The target was a RidA family protein.

Target sequence: MTHALINPDGLHDPVPFGYSHTAVVPAGTELVLIAGQYGSGPDGAVVSTDFTEQVKQAFFNVGVALAAHGLDLGHVVQLRTYVVNHDVSKLGPIAEAVREGWGANPPTQTLIGVASLAAPDVLFEVEALAARP

Starting binder sequence: SNLSVPELNARGLLRLAQRALARLRAGRDPDRARAIIRIARKVLRQNPKVQSEMSEDTRRRFRDAFRKFRAAQ

Modelled complex:
Amino acid sequence: MTHALINPDGLHDPVPFGYSHTAVVPAGTELVLIAGQYGSGPDGAVVSTDFTEQVKQAFFNVGVALAAHGLDLGHVVQLRTYVVNHDVSKLGPIAEAVREGWGANPPTQTLIGVASLAAPDVLFEVEALAARP
Amino acid sequence: SNLSVPELNARGLLRLAQRALARLRAGRDPDRARAIIRIARKVLRQNPKVQSEMSEDTRRRFRDAFRKFRAAQ
Repeated sequence: MTHALINPDGLHDPVPFGYSHTAVVPAGTELVLIAGQYGSGPDGAVVSTDFTEQVKQAFFNVGVALAAHGLDLGHVVQLRTYVVNHDVSKLGPIAEAVREGWGANPPTQTLIGVASLAAPDVLFEVEALAARP
Repeated sequence: SNLSVPELNARGLLRLAQRALARLRAGRDPDRARAIIRIARKVLRQNPKVQSEMSEDTRRRFRDAFRKFRAAQ
């Protein structure tokens, strides 16, 4: 881990909710910006109509984007997740994907409910900011 | 494509690893190439459905690529 995750004592414990409050990135660190990934296969179409399957594929696609730069999920400092018609039933699949990818050391995250994304069958999108050590 | 999602994902990772291996064997940016190959393997291991459901041909090609990677280190 090349960035410091800091959860101040004055804030609630965010890790059970699948995020960290802050990340410190040292000066001069190379940043790798990863455009929002949705549950796409190689032809650009969503792989499933199922929300959970789109979440899994979207995070897989983040992993592929990182791998092309020789980075892994541990280099991610910030996630933003976009959920079409968000309700609390959507939290479990996202939290599971984060737990599988990061365990006890999740990056920072904002989850945003939206009316729609780029195409009507896209239900979930995740963007990431990574830091190379 | 009519291929399964796990097979498509496996083929994408394989292509990434094979391209990085070619760079390594040519001596082009070898540290970055090694990192890409190691991370592609890690992504594969972290995705058990892809690992278990890829075709035997794709699995064989991964074994070949990783064998060549070990030999090139």

All structures and binding effects described here were computed, and none should be taken as an experimental finding.

The first trial was V5F, and this variant was predicted to bind more weakly than the incumbent, the best design so far (here, the starting sequence). V5, in the binder's first helix, had rested against target V47. With phenylalanine, no reliable binding arrangement emerged, suggesting that a rigid ring fitted poorly there.

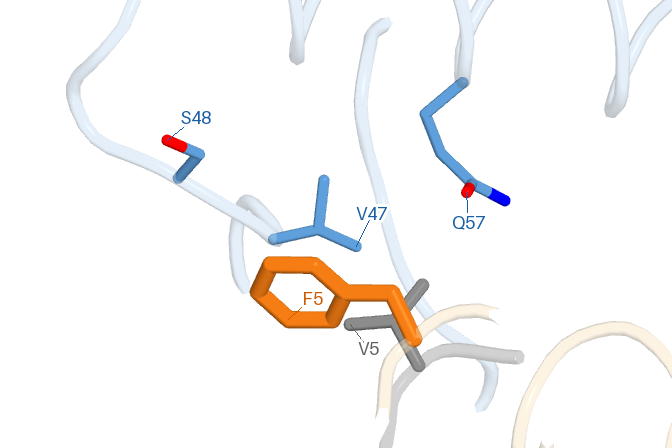
V5F near target V47, S48 and Q57, with the old side chain in gray, the new one in orange and target residues in blue. Only one of the repeated predictions is pictured each time, with dashes for its possible hydrogen bonds; a bond that most other predictions lack is treated as absent in the text.

With A40V, in the binder's second helix, affinity was expected to stay about level. The alanine had only grazed target A67, and valine made no lasting contact, so there was little to gain or lose. Alanine was retained.

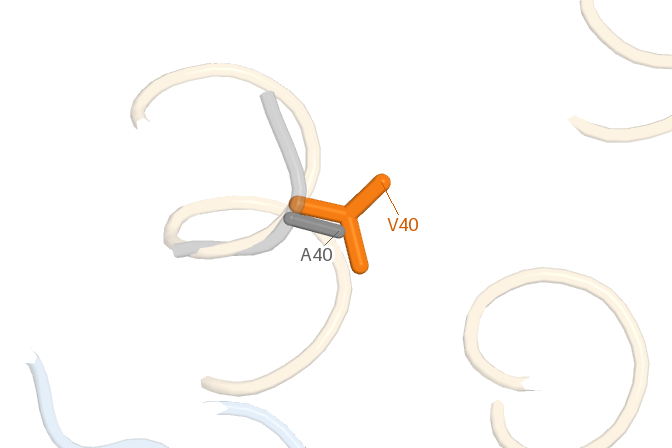
A40V, with no target residue near enough to be drawn.

In the calculations, I39A appeared to boost binding greatly. The isoleucine, also in the second helix, had lain against target A67, G70, L71 and D72. Alanine kept only A67 and G70, while binder V43 gained a contact with target G63. Removing bulk probably let the helix settle closer to the target. This variant became the incumbent.

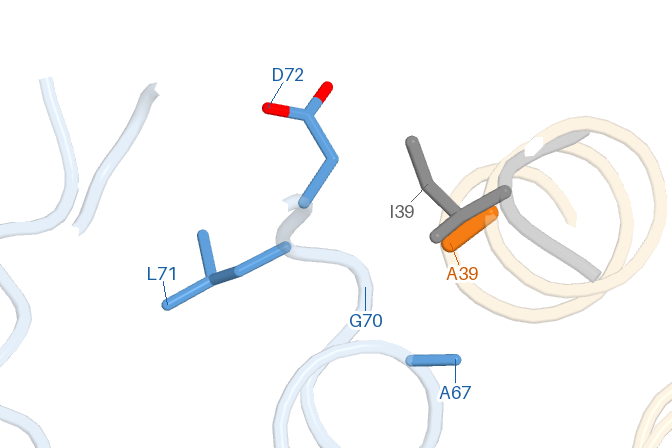
I39A beside target A67, G70, L71 and D72.

The L13Y variant was modelled as a far weaker binder than the incumbent. L13, in the first helix, had packed against target F60, a natural partner for leucine. Tyrosine left the complex without a dependable structure, perhaps because its ring and polar hydroxyl could not be accommodated.

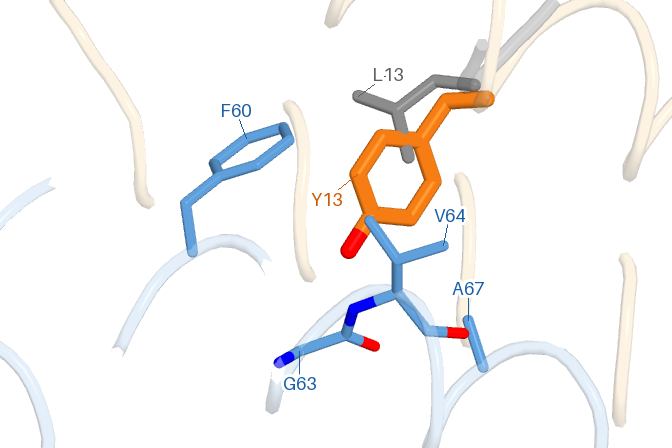
L13Y near target F60, G63, V64 and A67.

When A39H was introduced, predicted affinity fell sharply. Alanine had fitted against target A67 and G70, whereas histidine yielded no convincing placement of the binder. Like the earlier isoleucine, it was probably too large for this close approach.

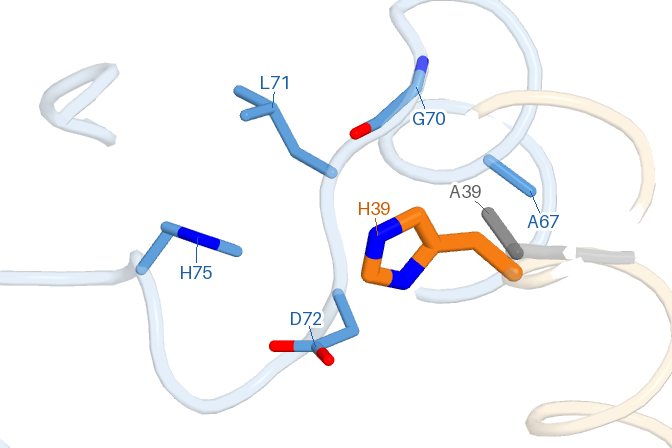
A39H with target A67, G70, L71, D72 and H75.

According to the model, A40W severely compromised binding. Tryptophan merely brushed target A67, as alanine had, so the contacts did not explain the loss. A position that tolerated valine may have lacked room within the binder for so large a ring.

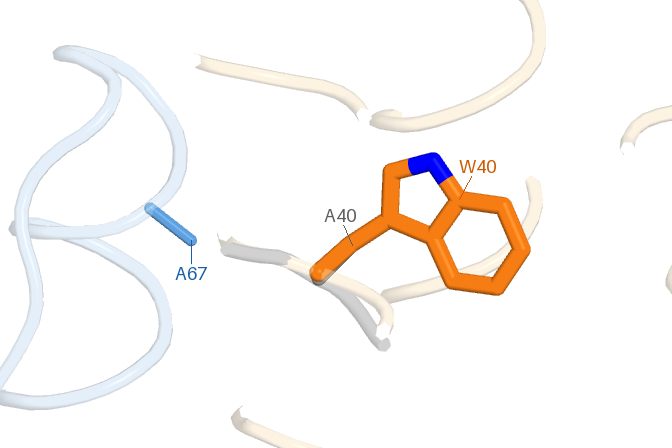
A40W beside target A67.

The N9R variant was predicted to be a much poorer binder. N9, in the first helix, had hydrogen-bonded to target Q57 and leaned on F60. Arginine preserved both interactions and added packing against Q57, although binder A35 lost its contact with target G70. The long, charged side chain may have shifted the binder, but the contacts alone hardly accounted for so large a penalty.

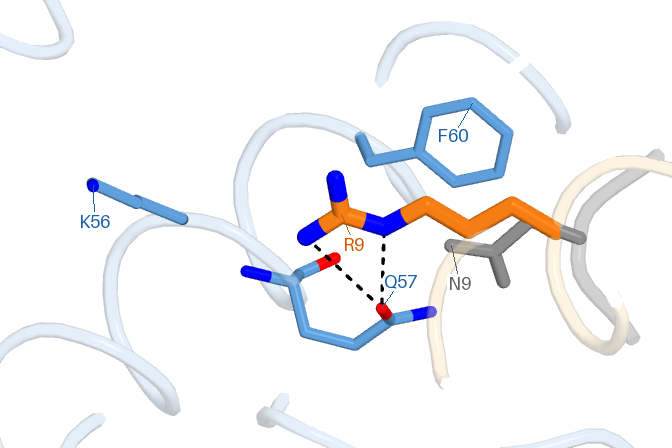
N9R near target K56, Q57 and F60.

With V5M, computed affinity remained about the same. Methionine met target V47 just as valine had, and its flexibility may have spared it the difficulty seen with phenylalanine. Valine stayed.

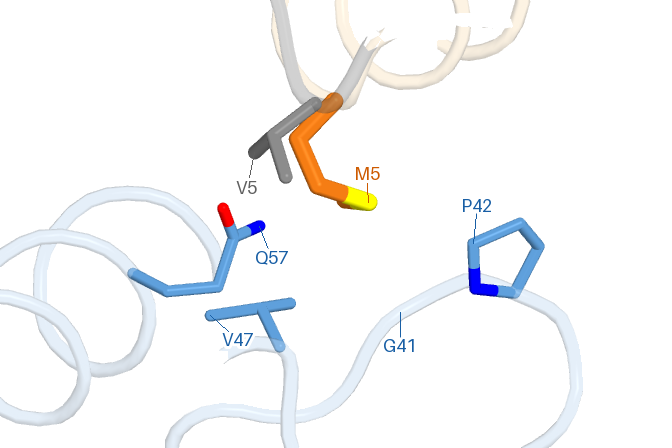
V5M with target G41, P42, V47 and Q57.

In the predictions, L16Y weakened binding drastically. L16, in the first helix, had covered target A67 and A68, and no credible complex was obtained with tyrosine. These small nonpolar residues presumably offered a poor seat for a hydroxyl-bearing ring.

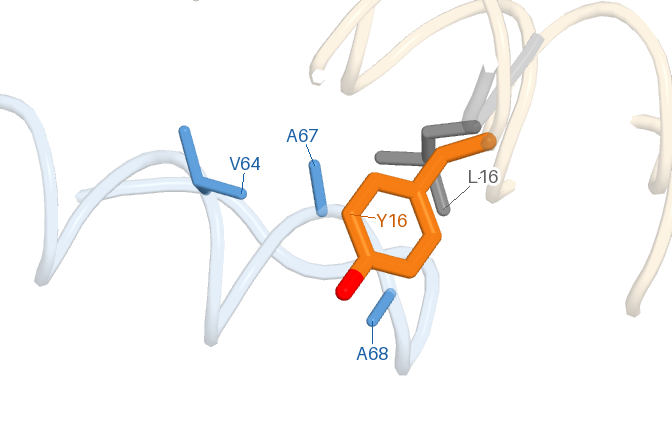
L16Y facing target V64, A67 and A68.

The L8W variant was predicted to bind more strongly than the incumbent. Leucine, in the first helix, had touched target P42, and tryptophan extended the contact to G41. Glycine leaves its backbone exposed and proline packs well against aromatic rings, so the pair probably suited a broad, flat side chain. The replacement was carried forward.

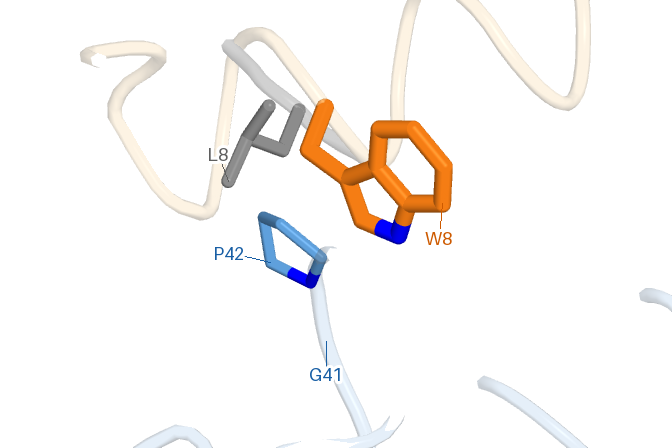
L8W against target G41 and P42.

After W8M, affinity was expected to decrease. Methionine held on to target P42 but gave up G41, and binder A35 parted from target G70. Methionine thus resembled the original leucine, supporting the inference that the breadth of tryptophan mattered.

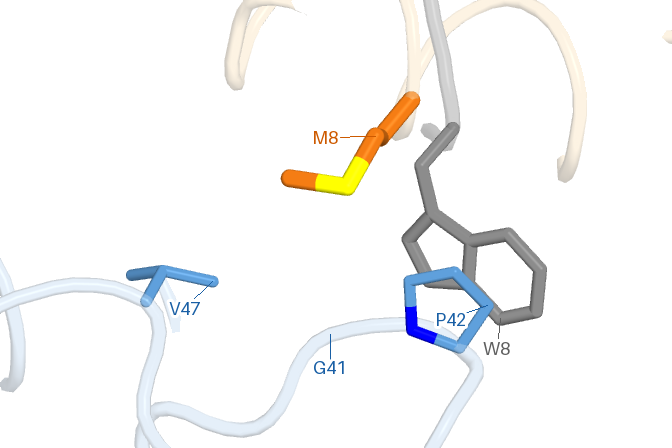
W8M near target G41, P42 and V47.

The model indicated that R32S impaired binding. In the incumbent, this second-helix arginine formed a salt bridge with target E30 and lay against target R132, despite their shared positive charge. Serine made no persistent contact, and binder A35 again lost target G70. The attraction and packing had apparently outweighed the repulsion.

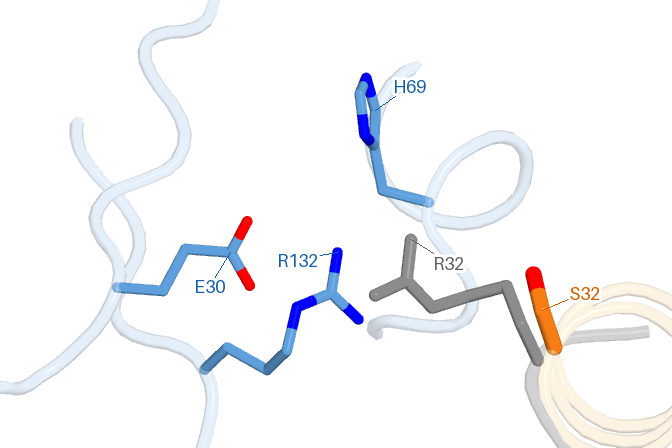
R32S with target E30, H69 and R132.

The L16A variant was computed to be a far weaker binder. Leucine had reached target A67 and A68, but alanine kept no stable contact. Shortening the side chain probably left a gap in the hydrophobic interface.

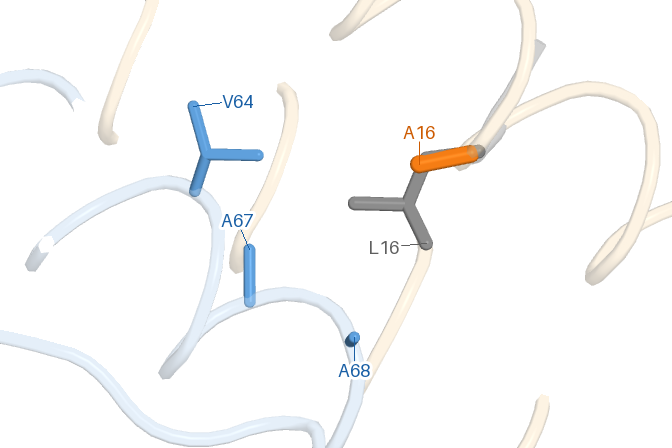
L16A opposite target V64, A67 and A68.

With V5L, predicted affinity was essentially unchanged. Leucine maintained the contact with target V47 and also reached Q57, to no evident benefit. Valine, methionine and leucine seemed interchangeable here, and the incumbent stood.

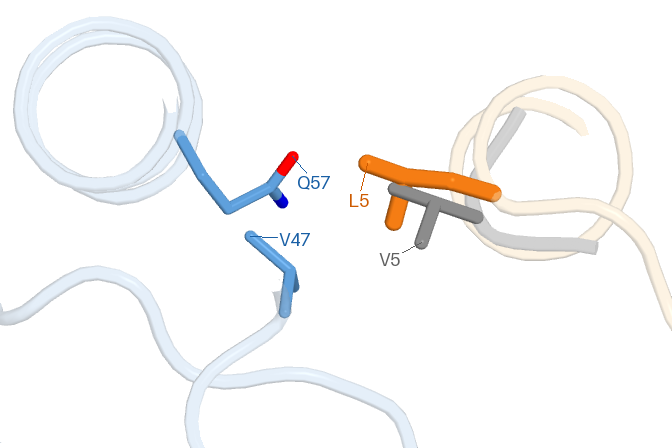
V5L beside target V47 and Q57.

In the calculations, V43W appeared to strengthen binding. Valine, in the second helix, had contacted target F60 and G63. Tryptophan kept these, reached V64 and L73, and hydrogen-bonded to the backbone of F60. The missing side chain at G63 probably left room for the ring, whose NH group can serve as a hydrogen-bond donor. Although binder A35 lost target G70 here too, this variant became the incumbent.

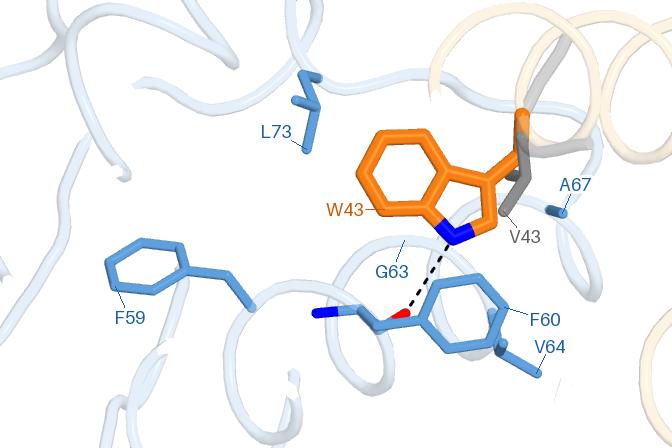
V43W among target F59, F60, G63, V64, A67 and L73.

The L16F variant was predicted to bind much less well than the incumbent. Leucine had packed on target A67 and A68, whereas phenylalanine met V64 and A68. Since phenylalanine lacks a hydroxyl, ring size or shape was the likelier difficulty for both it and tyrosine.

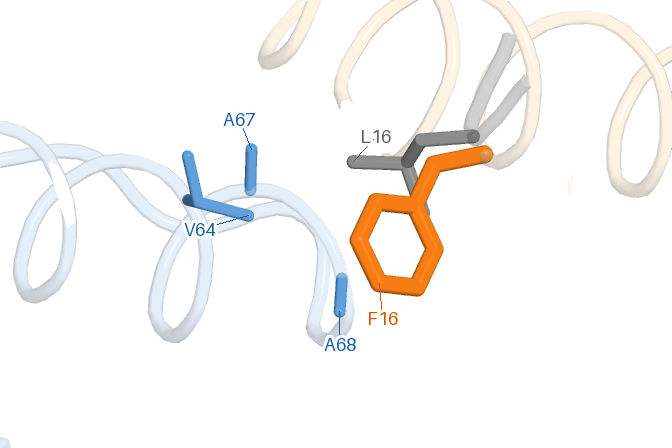
L16F against target V64, A67 and A68.

Upon the replacement I36W, modelled affinity dropped steeply. I36, in the second helix, had rested on target A68. The binder now adopted a different pose, with tryptophan against target G41, P42, D43 and V47 and hydrogen-bonded to D43. These contacts probably reflected displacement by a side chain too bulky for the original site.

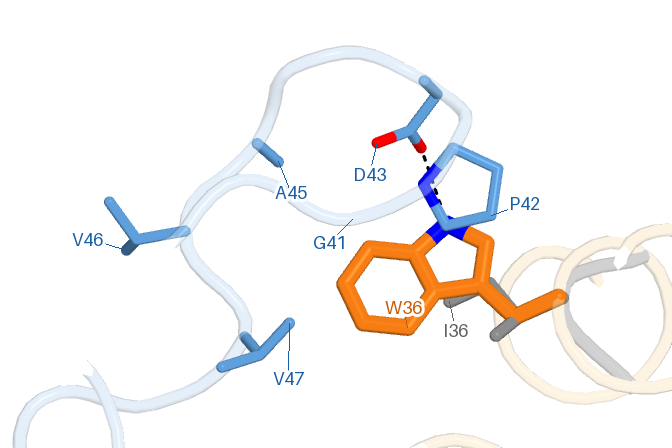
I36W near target G41, P42, D43 and V47, with the old binder superimposed on the new pose.

According to the model, L16I was roughly neutral for binding. Isoleucine contacted target V64 and A68 in place of A67 and A68. Phenylalanine had touched the same residues at great cost, so a medium-sized aliphatic shape seemed to matter more than the exact partners. Leucine was kept.

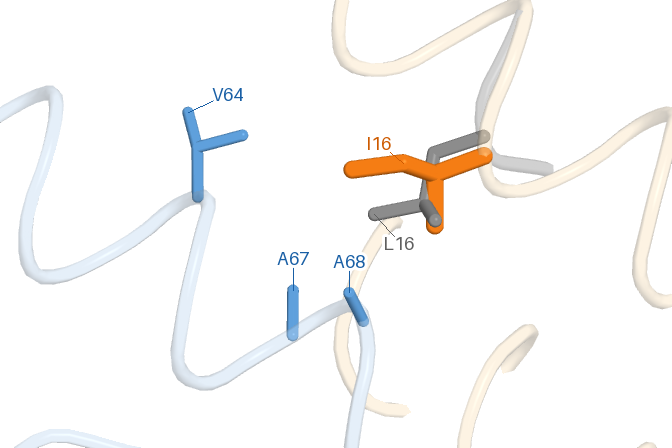
L16I with target V64, A67 and A68.

The best design combined I39A, L8W and V43W. It was predicted to bind far better than the starting design, and its interface was modelled with confidence.

Final binder sequence: SNLSVPEWNARGLLRLAQRALARLRAGRDPDRARAIIRAARKWLRQNPKVQSEMSEDTRRRFRDAFRKFRAAQ

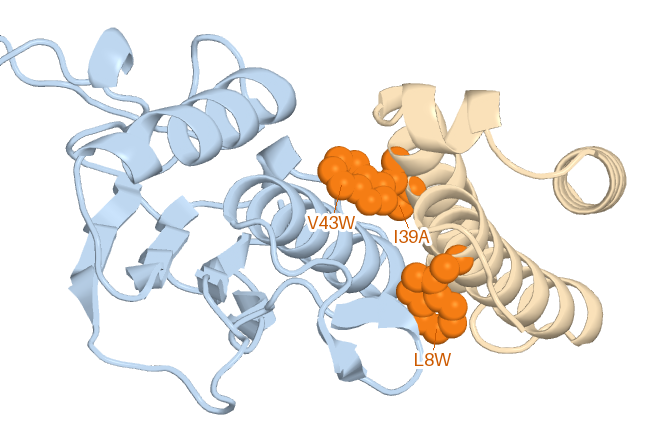
The final complex, with the target in pale blue, the binder in pale orange and the side chains that differ from the start as orange spheres.

For this target, the predictions favored a binder fitted closely to the helix running from F60 to A68. On the binder, they favored tryptophan at 43, over target F60 and G63, but only a small alanine at 39, against target A67 and G70. Binder position 16 called for leucine or isoleucine, with both alanine and aromatic rings strongly disfavored. L13 and I36 supplied further aliphatic packing, while binder N47 and V50, which were never varied, also lay against target F60.

Around this core, the predictions favored tryptophan at binder position 8 for target G41 and P42, asparagine over arginine at 9 for target Q57, and arginine over serine at 32 near target E30 and R132. Binder K42, also untested, kept a salt bridge with target D72. Position 5 accepted any of the aliphatic residues tried, as well as methionine. The replacements to avoid were rings at binder positions 5, 13, 16, 36, 39 and 40, since added bulk improved predicted binding only at 8 and 43, where the target apparently had room for it.